Engineer: What is the target?

Analyst: It is a bacterial protein of the DinB family, and the binder is an antibody Fv.

Engineer: The target sequence is: MDLSWVVARLEVNAGIVQALCAGVDHSQAIWRPGPGRWSILEVVNHMVDEEIRDFRRRIEITLRDPGEAWPPIDPERWAVDEAYNERSLGTSVSQFLHEREASIAWLGGLRAAVWDRAHEHPRMGTIRAGDLLSSWVAHDFIHIRQINRLHREYLVEAVLPEYSSDYAGKW

The starting Fv is: VH: EVQLQQSGPELVQPGASVKISCKTSGYTFTLFFFHWVKQSHGKSLEWIGGIFLNYGSTSYKQSFKDKATLTVDKSSSTAYMELNSLTSEDSAVYYCATIALAYWGQGTLVTVSA VL: DILLTQSPAILSVSPGERVSFSCRASQSVYKYLHWFQQRINGSPRLLIEYASNLESGIPSRFSGSGSGTDFTLTINSVESEDIADYYCQQRFSEPLTFGSGTKLEIK

The two are predicted to dock like this:
């Protein structure tokens, strides 16, 4: 396990999320491209709650007692019930940075951890703590891509709908 | 283990300025946010604001925007808070804290004598 | 600013009793409510984060519950070392705010 690489990547990715949200005003932040689609603001708040309620929590359980049941997660429900799209983007980005700080500090204390310890999930099968850690980094890239897509969709649909962006190539 | 060491107590006159330091140790350089908190004698805790070590970006409670200036020195892993134009209302213990308020310095007593 | 109201201001109990501390927010902070202990002449100490998550190294006699606007810290059997001020704190919205505190005294 190259935990130092993972921690460094998680730190860099926090800066990328912050940069992708820079200059985004409230109208853009809450803009949804269509039904069932999240705004930038919803994606950022989703990332906050995944730090707290998913990755940190499930890795901790799997390392400490892999036979313990995982707390359920319901990201779609959380986005609605906890009113993600009614928040402030500036505050939400700040919250994400604070949660990533806590995550990095916590991971830094796990150098003796046994990353091959595994939880038996009823639907997904065997999931090791290292699989969750890898998935955490990949989750960053999934949502970085999603925010990028939202920026492009906003340009095409809201800012310059009368012009084509096809000169840049296929998305 | 993360430890925060603050500079020592300050006895100052009204109208002066004071600069309090908060040095981290026991931790490698990572994403790091320093909170600053005021506690007047016999009163609750009041968040002043904070600053990212890595980015230098700041947040301030509105009432402290003209009172406090937050800075960092990356090379020494030290955060600073400067309080200006001190009055007796500024007499308090000032804490730094980090990692979502999980680690706290020992506090710095500032006394503004009349 | 989100106001956190703690009640009562003072709790006086005997050793071994169960005690509960109340914190009410002026608007929903969802689960972003945390509890701190401060002993005399000491720095604040994080006990509970996200309403109910016990911090590492904190005795299991401490527990937290609630969400939205109403939160409770409980010590199920008070010990003499628990003499302290207790503060709730929210991290939902800047500025971060603390409650006014509840002082725990042992009879």
């Amino acid at each position: 396990m190259d935990l130092s690489w993972v921690v460094a990547r998680l730190e860099v990715n926090a800066g990328i999320v912050q940069a992708l949200c820079a200059g985004v005003d409230h109208s853009q932040a809450i803009w949804r491209p269509g039904p069932g689609r999240w705004s930038i603001l919803e994606v950022v708040n989703h990332m906050v709650d995944e730090e707290i309620r998913d990755f940190r929590r499930r890795i901790e359980i799997t390392l400490r007692d892999p036979g313990e049941a995982w707390p359920p997660i319901d990201p779609e429900r959380w986005a609605v019930d906890e009113a993600y799209n009614e928040r402030s983007l500036g505050t939400s980005v700040s919250q994400f940075l604070h949660e990533r700080e806590a995550s990095i500090a916590w991971l830094g204390g796990l150098r003796a951890a046994v990353w091959d310890r595994a939880h038996e999930h009823p639907r997904m099968g065997t999931i090791r703590a290292g699989d969750l850690l890898s998935s955490w980094v990949a989750h960053d890239f999934i949502h970085i891509r999603q925010i990028n897509r939202l920026h492009r969709e906003y340009l095409v649909e809201a800012v310059l709908p009368e012009y084509s962006s096809d000169y840049a190539g296929k998305w | 283990e993360v430890q925060l060491q603050q500079s020592g107590p300050e006895l100052v006159q009204p109208g002066a300025s004071v600069k309090i330091s908060c040095k981290t140790s026991g931790y490698t350089f990572t994403l790091f946010f320093f909170h600053w908190v005021k506690q007047s004698h016999g009163k609750s805790l009041e968040w002043i604001g904070g600053i990212f070590l890595n980015y230098g970006s700041t947040s301030y409670k509105q009432s402290f925007k003209d009172k406090a200036t937050l800075t960092v020195d990356k090379s020494s892993s030290t955060a600073y808070m400067e309080l200006n134009s001190l009055t007796s209302e500024d007499s308090a213990v000032y804490y730094c804290a980090t990692i979502a308020l999980a680690y706290w310095g020992q506090g710095t007593l500032v006394t503004v004598s009349a | 600013d989100i106001l956190l109201t703690q009640s009562p201001a003072i709790l006086s109990v005997s050793p071994g009793e169960r005690v509960s501390f109340s914190c009410r927010a002026s608007q929903s902070v969802y689960k972003y409510l945390h509890w701190f202990q401060q002993r005399i002449n000491g720095s604040p100490r994080l006990l509970i984060e996200y309403a109910s998550n016990l911090e590492s190294g904190i005795p299991s006699r401490f527990s937290g519950s609630g969400s939205g606007t109403d939160f409770t810290l409980t010590i199920n059997s008070v010990e003499s070392e628990d003499i302290a001020d207790y503060y709730c704190q929210q991290r939902f919205s800047e500025p971060l705010t603390f409650g006014s505190g509840t002082k725990l005294e042992i009879k």

Where is the site?

Analyst: It is mostly helical, taking in target residues around E11, from V48 to R57, and from T91 to G108, along with E82 and the loop residue R87. Every structure and outcome here is computed, with binding judged from modelled interfaces and never measured. Numbering runs sequentially along each chain. Binder residues carry a VH or VL label, and the others are the target's.

Engineer: What does VL F92->V do in CDR-L3?

Analyst: It underperforms the starting design in silico by a wide margin. The phenylalanine rests against target R87, and its backbone hydrogen bonds to Q95. With valine, no reliable complex is predicted, so a short branched side chain probably cannot replace the ring.

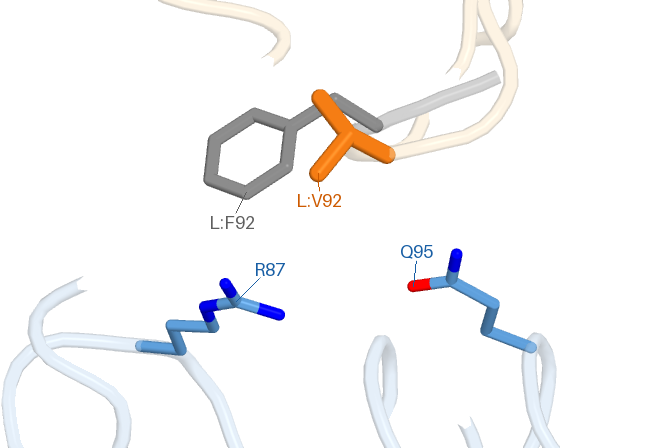
VL F92->V is shown near target R87 and Q95, with the old side chain gray, the new one orange and target residues blue. Each close-up shows one of several predicted models, with close polar atoms joined by dashes; the discussion ignores those that don't recur across predictions.

Engineer: And next door, VL R91->P?

Analyst: This mutant underperforms in silico. Arginine forms a salt bridge with target E99 and a backbone hydrogen bond to Q95. Proline only grazes T91 and Q95, and the Fv sits differently. Both the lost charge and proline's constrained backbone could contribute.

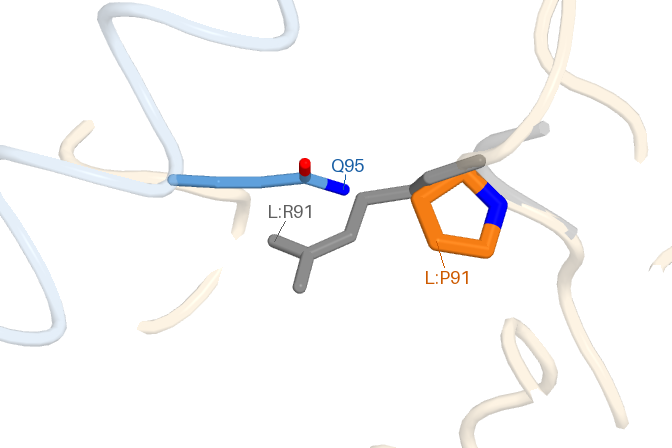
VL R91->P is shown near target Q95, with the old binder laid onto the new pose.

Engineer: How does VH L31->H fare in CDR-H1?

Analyst: It also underperforms in silico. Leucine nestles against target E11, R100 and E101, with a backbone hydrogen bond to E11. Histidine keeps just a faint contact with E101, and the backbone bond from VH I99 to E101 disappears. The pocket seems to suit a less polar side chain.

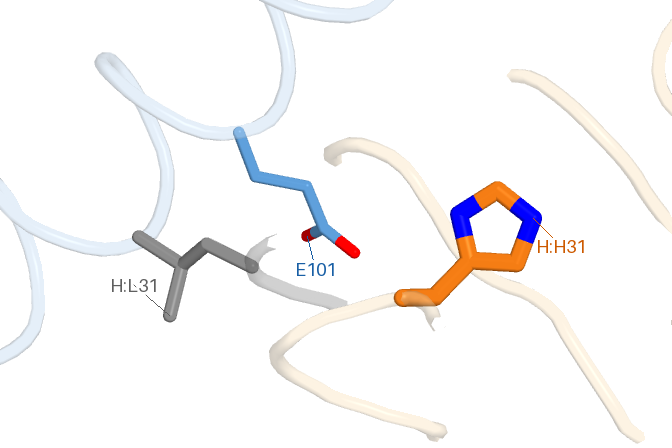
VH L31->H is shown near target E101, with the old binder laid onto the new pose.

Engineer: What about VH F33->N in the same loop?

Analyst: In silico, it underperforms severely. Phenylalanine lies against target H98 while its backbone bonds to E101, and the mutant has no dependable docked structure. Asparagine has the same backbone groups, which points to the missing ring as the likely cause.

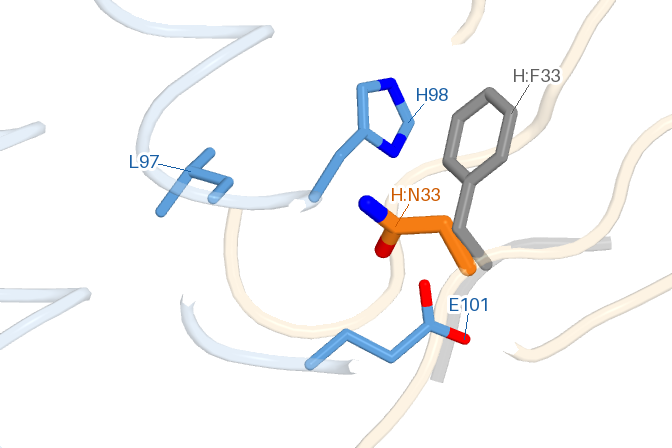
VH F33->N is shown with target L97, H98 and E101, the mutant laid onto the earlier design's pose.

Engineer: In CDR-H3, what comes of VH T98->I?

Analyst: It is level with the starting design in silico. Threonine's hydrogen bond to target E101 gives way to a marginal contact, while VL Y50 gains packing against E99. That bond looks dispensable, or its loss is offset. The threonine stays.

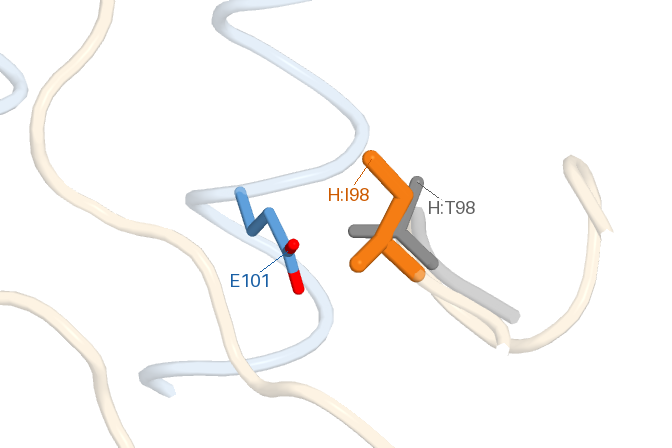
VH T98->I is shown beside target E101.

Engineer: And VH T30->K, back in CDR-H1?

Analyst: The mutant underperforms in silico. Threonine only brushes target E11, and lysine finds no lasting partner. Elsewhere, VH Y27 loses contact with A105 and VL Y32 loses its hydrogen bond to D49. The local contacts do not explain those wider losses.

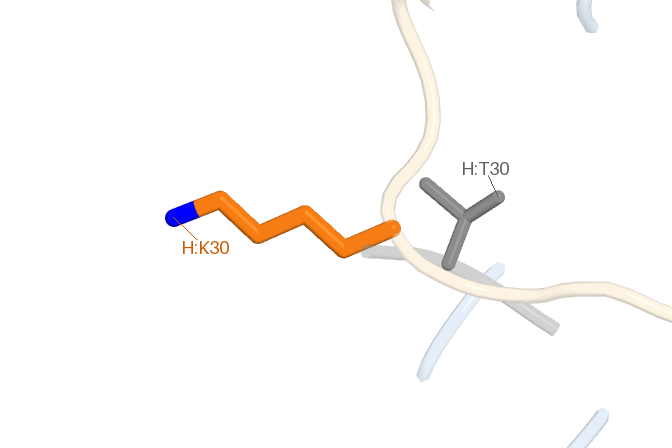
VH T30->K is shown with the old binder laid onto the new pose and no target residue close enough to draw.

Engineer: What happens with VL K31->N in CDR-L1?

Analyst: It makes no real difference in silico, so it is not kept. Lysine forms salt bridges with target D49 and E82 but also lies against the positive R53. Asparagine trades all that for a hydrogen bond to R53, and VL Y50 gains contact with E99. Relief from repulsion may balance the lost bridges.

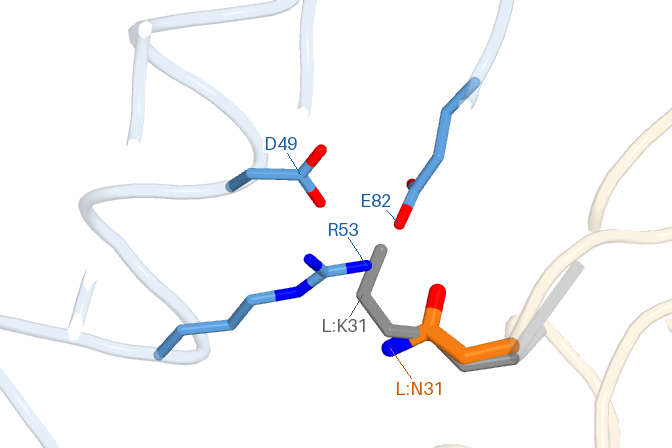
VL K31->N is shown with target D49, R53 and E82.

Engineer: And VL K31->M at the same position?

Analyst: This one outperforms the starting design in silico and becomes the current lead. Methionine also gives up the salt bridges, but it settles against target I52 and R53, while VH F52 picks up H98. Since asparagine removes the charge without a gain, the nonpolar contact is the likelier benefit.

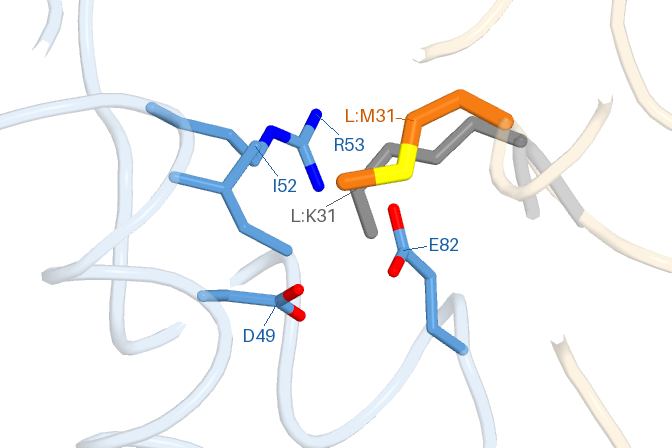
VL K31->M is shown with target D49, I52, R53 and E82.

Engineer: With that methionine in place, what does the neighbouring VL Y32->E do?

Analyst: It heavily underperforms the current lead in silico. Tyrosine hydrogen bonds to target D49. Glutamate bonds to Q95 instead and brings a negative charge close to E99, and VL M31 loses touch with I52. Charge repulsion and the missing ring are both plausible causes.

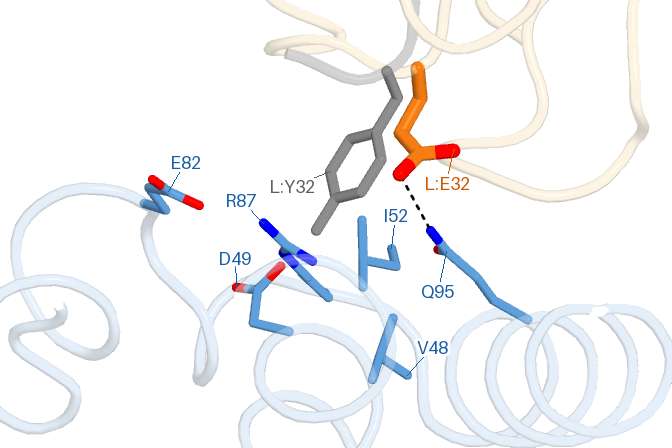
VL Y32->E is shown with target V48, D49, I52, E82, R87 and Q95.

Engineer: How about VL Y30->R, also in CDR-L1?

Analyst: That underperforms in silico. Tyrosine leans on target E82. Arginine keeps that contact and adds salt bridges to D49 and E82, but it comes near the positive R53 and R87, and VH Y55 loses contact with L97. On this patch of mixed charge, repulsion may outweigh the new bridges.

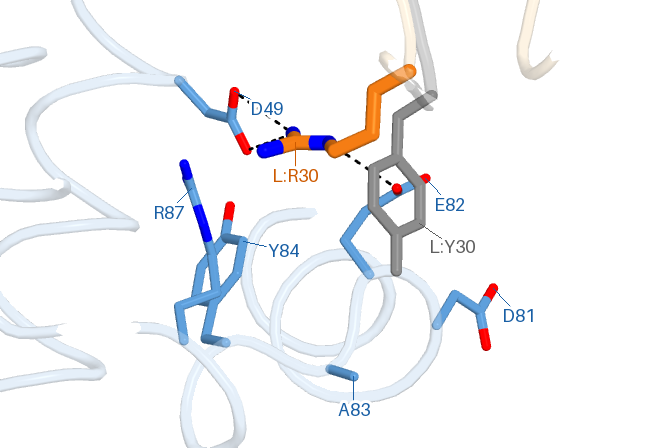
VL Y30->R is shown with target D49, D81, E82, A83, Y84 and R87.

Engineer: What if VH L31->F, VL N53->D and VL F92->Y come together?

Analyst: The combination outperforms in silico, and all three pass into the current lead. VH F31 lacks leucine's backbone bond to target E11 but keeps the packing against E11, R100 and E101 and extends it to I104. In CDR-L2, VL D53 forms a salt bridge with R57, where asparagine has no stable partner. VL Y92 retains R87 and adds packing against Q95.

Around them, VH Y27 gains hydrogen bonds to the backbone of I104 and A105, the bonding to E11 shifts from VH T30 to VH N54, and VH F52 lets go of H98. No single mutation can take the credit.

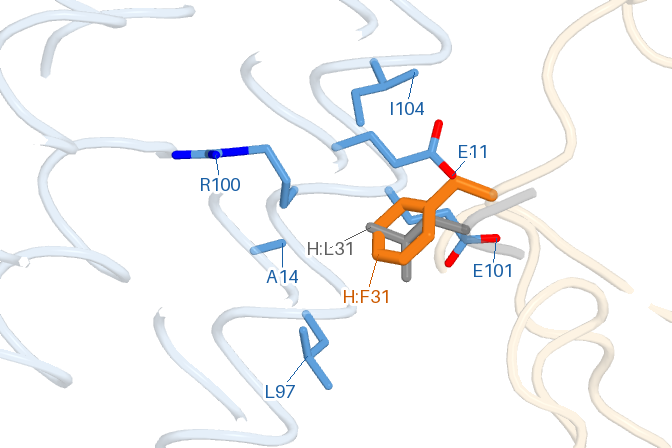
VH L31->F is shown with target E11, A14, L97, R100, E101 and I104.

Engineer: Then what does VH N54->Y do in CDR-H2?

Analyst: It matches the current lead in silico and is left out. Asparagine's hydrogen bond to target E11 fades to a glancing contact, while VH Y55 gains a bond to the G15 backbone and contact with L97. The exchange appears roughly even.

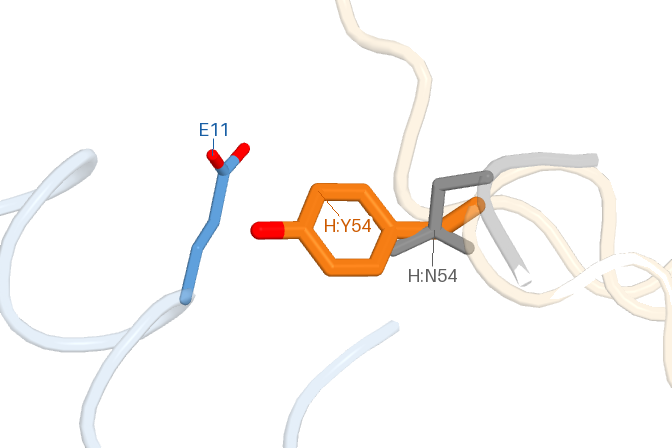
VH N54->Y is shown beside target E11.

Engineer: And VL R91->L?

Analyst: It underperforms drastically in silico. Leucine cannot make arginine's salt bridge to target E99, and no trustworthy binding mode emerges. Proline loses that bridge too, so the charge pair probably helps anchor the Fv.

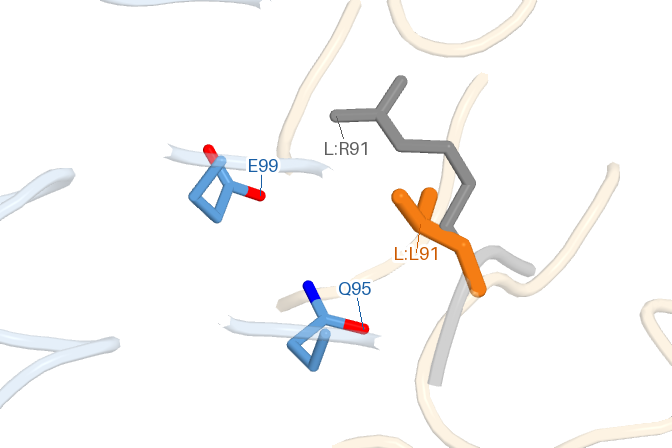
VL R91->L is shown with target Q95 and E99.

Engineer: What about VH A100->I in CDR-H3?

Analyst: The in silico result is essentially unchanged, so alanine remains. Alanine hardly reaches target E101, whereas isoleucine meets H98, E99 and A102. There is evidently room for it, but the contacts do not explain why filling that space brings no gain.

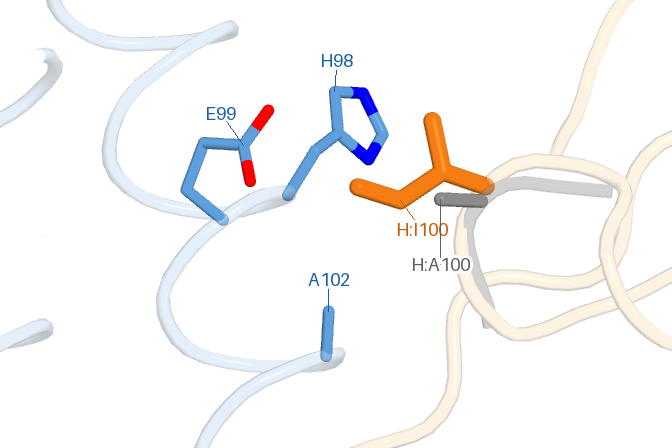
VH A100->I is shown with target H98, E99 and A102.

Engineer: How does VH F32->Y do in CDR-H1?

Analyst: It outperforms in silico and is carried into the current lead. Phenylalanine only skims target E101, while tyrosine sits firmly against it. VH F52 regains H98, though VH Y27 loses its bond to the I104 backbone. The hydroxyl may suit this polar surface, although no hydrogen bond from it is evident.

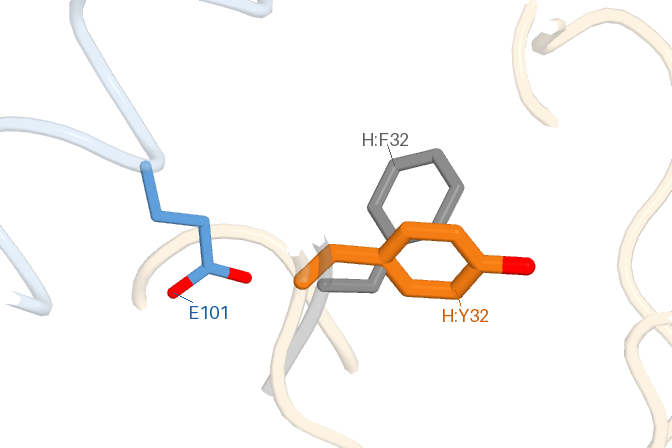
VH F32->Y is shown beside target E101.

Engineer: Suppose VH F31->L and VH Y32->F are combined with VL L96->F in CDR-L3?

Analyst: Together they underperform in silico. VH L31 recovers the backbone bond to target E11 but loses L97 and I104, and VH F32 draws back from E101. VL F96 reaches H98, where leucine makes no consistent contact. VH Y27 moves from A105 to G108, and VH I99 adds A102. The reversions probably cost more than these additions return, but the effect of VL F96 is not isolated.

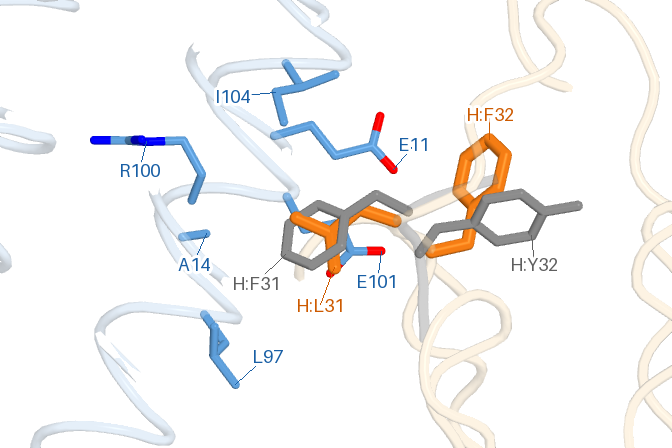
VH F31->L and VH Y32->F are shown with target E11, A14, L97, R100, E101 and I104.

Engineer: And VL M31->K, VL Y32->R and VL Y92->F together?

Analyst: This mutant underperforms the current lead in silico by a long way. VL K31 loses methionine's contacts with target I52 and R53 and finds no replacement. VL Y32 lies against V48 and I52 and hydrogen bonds to D49 and R87, whereas arginine bridges to D49, bonds to Q95 and sits near the like-charged R87. VL F92 keeps R87 and gains a backbone bond to Q95, but loses packing against T91 and Q95. VL Y30 also parts from R87. Stripping nonpolar contact from around I52 may be to blame, though the mutations cannot be separated.

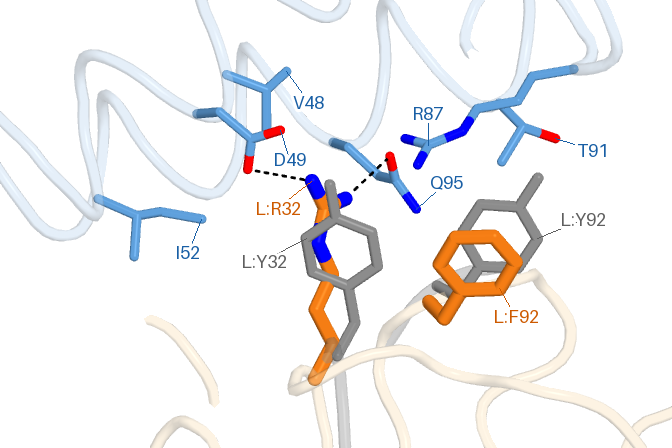
VL Y32->R and VL Y92->F are shown with target V48, D49, I52, R87, T91 and Q95.

Engineer: Which design is best overall?

Analyst: The one with VH L31->F, VH F32->Y, VL K31->M, VL N53->D and VL F92->Y. It greatly outperforms the start in silico, and its interface is predicted with confidence.

Its sequence is: VH: EVQLQQSGPELVQPGASVKISCKTSGYTFTFYFFHWVKQSHGKSLEWIGGIFLNYGSTSYKQSFKDKATLTVDKSSSTAYMELNSLTSEDSAVYYCATIALAYWGQGTLVTVSA VL: DILLTQSPAILSVSPGERVSFSCRASQSVYMYLHWFQQRINGSPRLLIEYASDLESGIPSRFSGSGSGTDFTLTINSVESEDIADYYCQQRYSEPLTFGSGTKLEIK

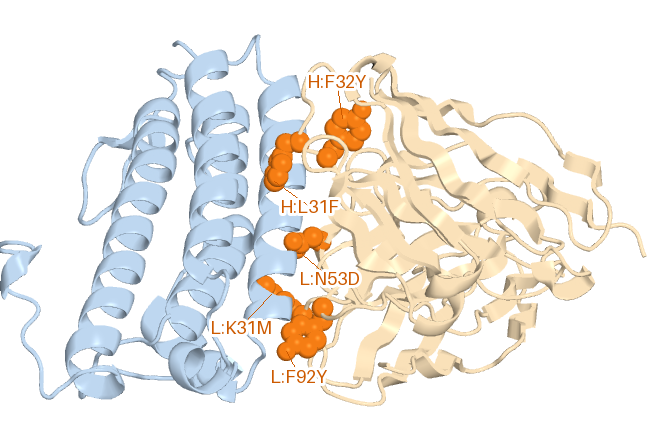
The whole final complex is shown with the target pale blue, the binder pale orange and the side chains that differ from the start as orange spheres.

Engineer: So what does this target want from a binder?

Analyst: The predictions favor aromatic and nonpolar cover along the target helix from L97 to A105. That means phenylalanine at VH 33 against H98, tyrosine at VH 32 against E101, and a large hydrophobic residue at VH 31. VH F52 and VH I99 add supporting contacts.

On VL, they favor tyrosines at 30 and 32, methionine at 31 against target I52 and R53, and an aromatic ring at 92 against R87. Charge looks most useful at VL R91, paired with target E99. VL D53 pairs with R57, though its benefit is never isolated.

They disfavor shrinking the rings at VH 33 or VL 92, replacing VL R91, putting histidine at VH 31 or lysine at VH 30, and swapping the CDR-L1 tyrosines for charged residues. Where target D49 and E82 lie near R53 and R87, neutral side chains that fit the surface are predicted to serve better than extra salt bridges.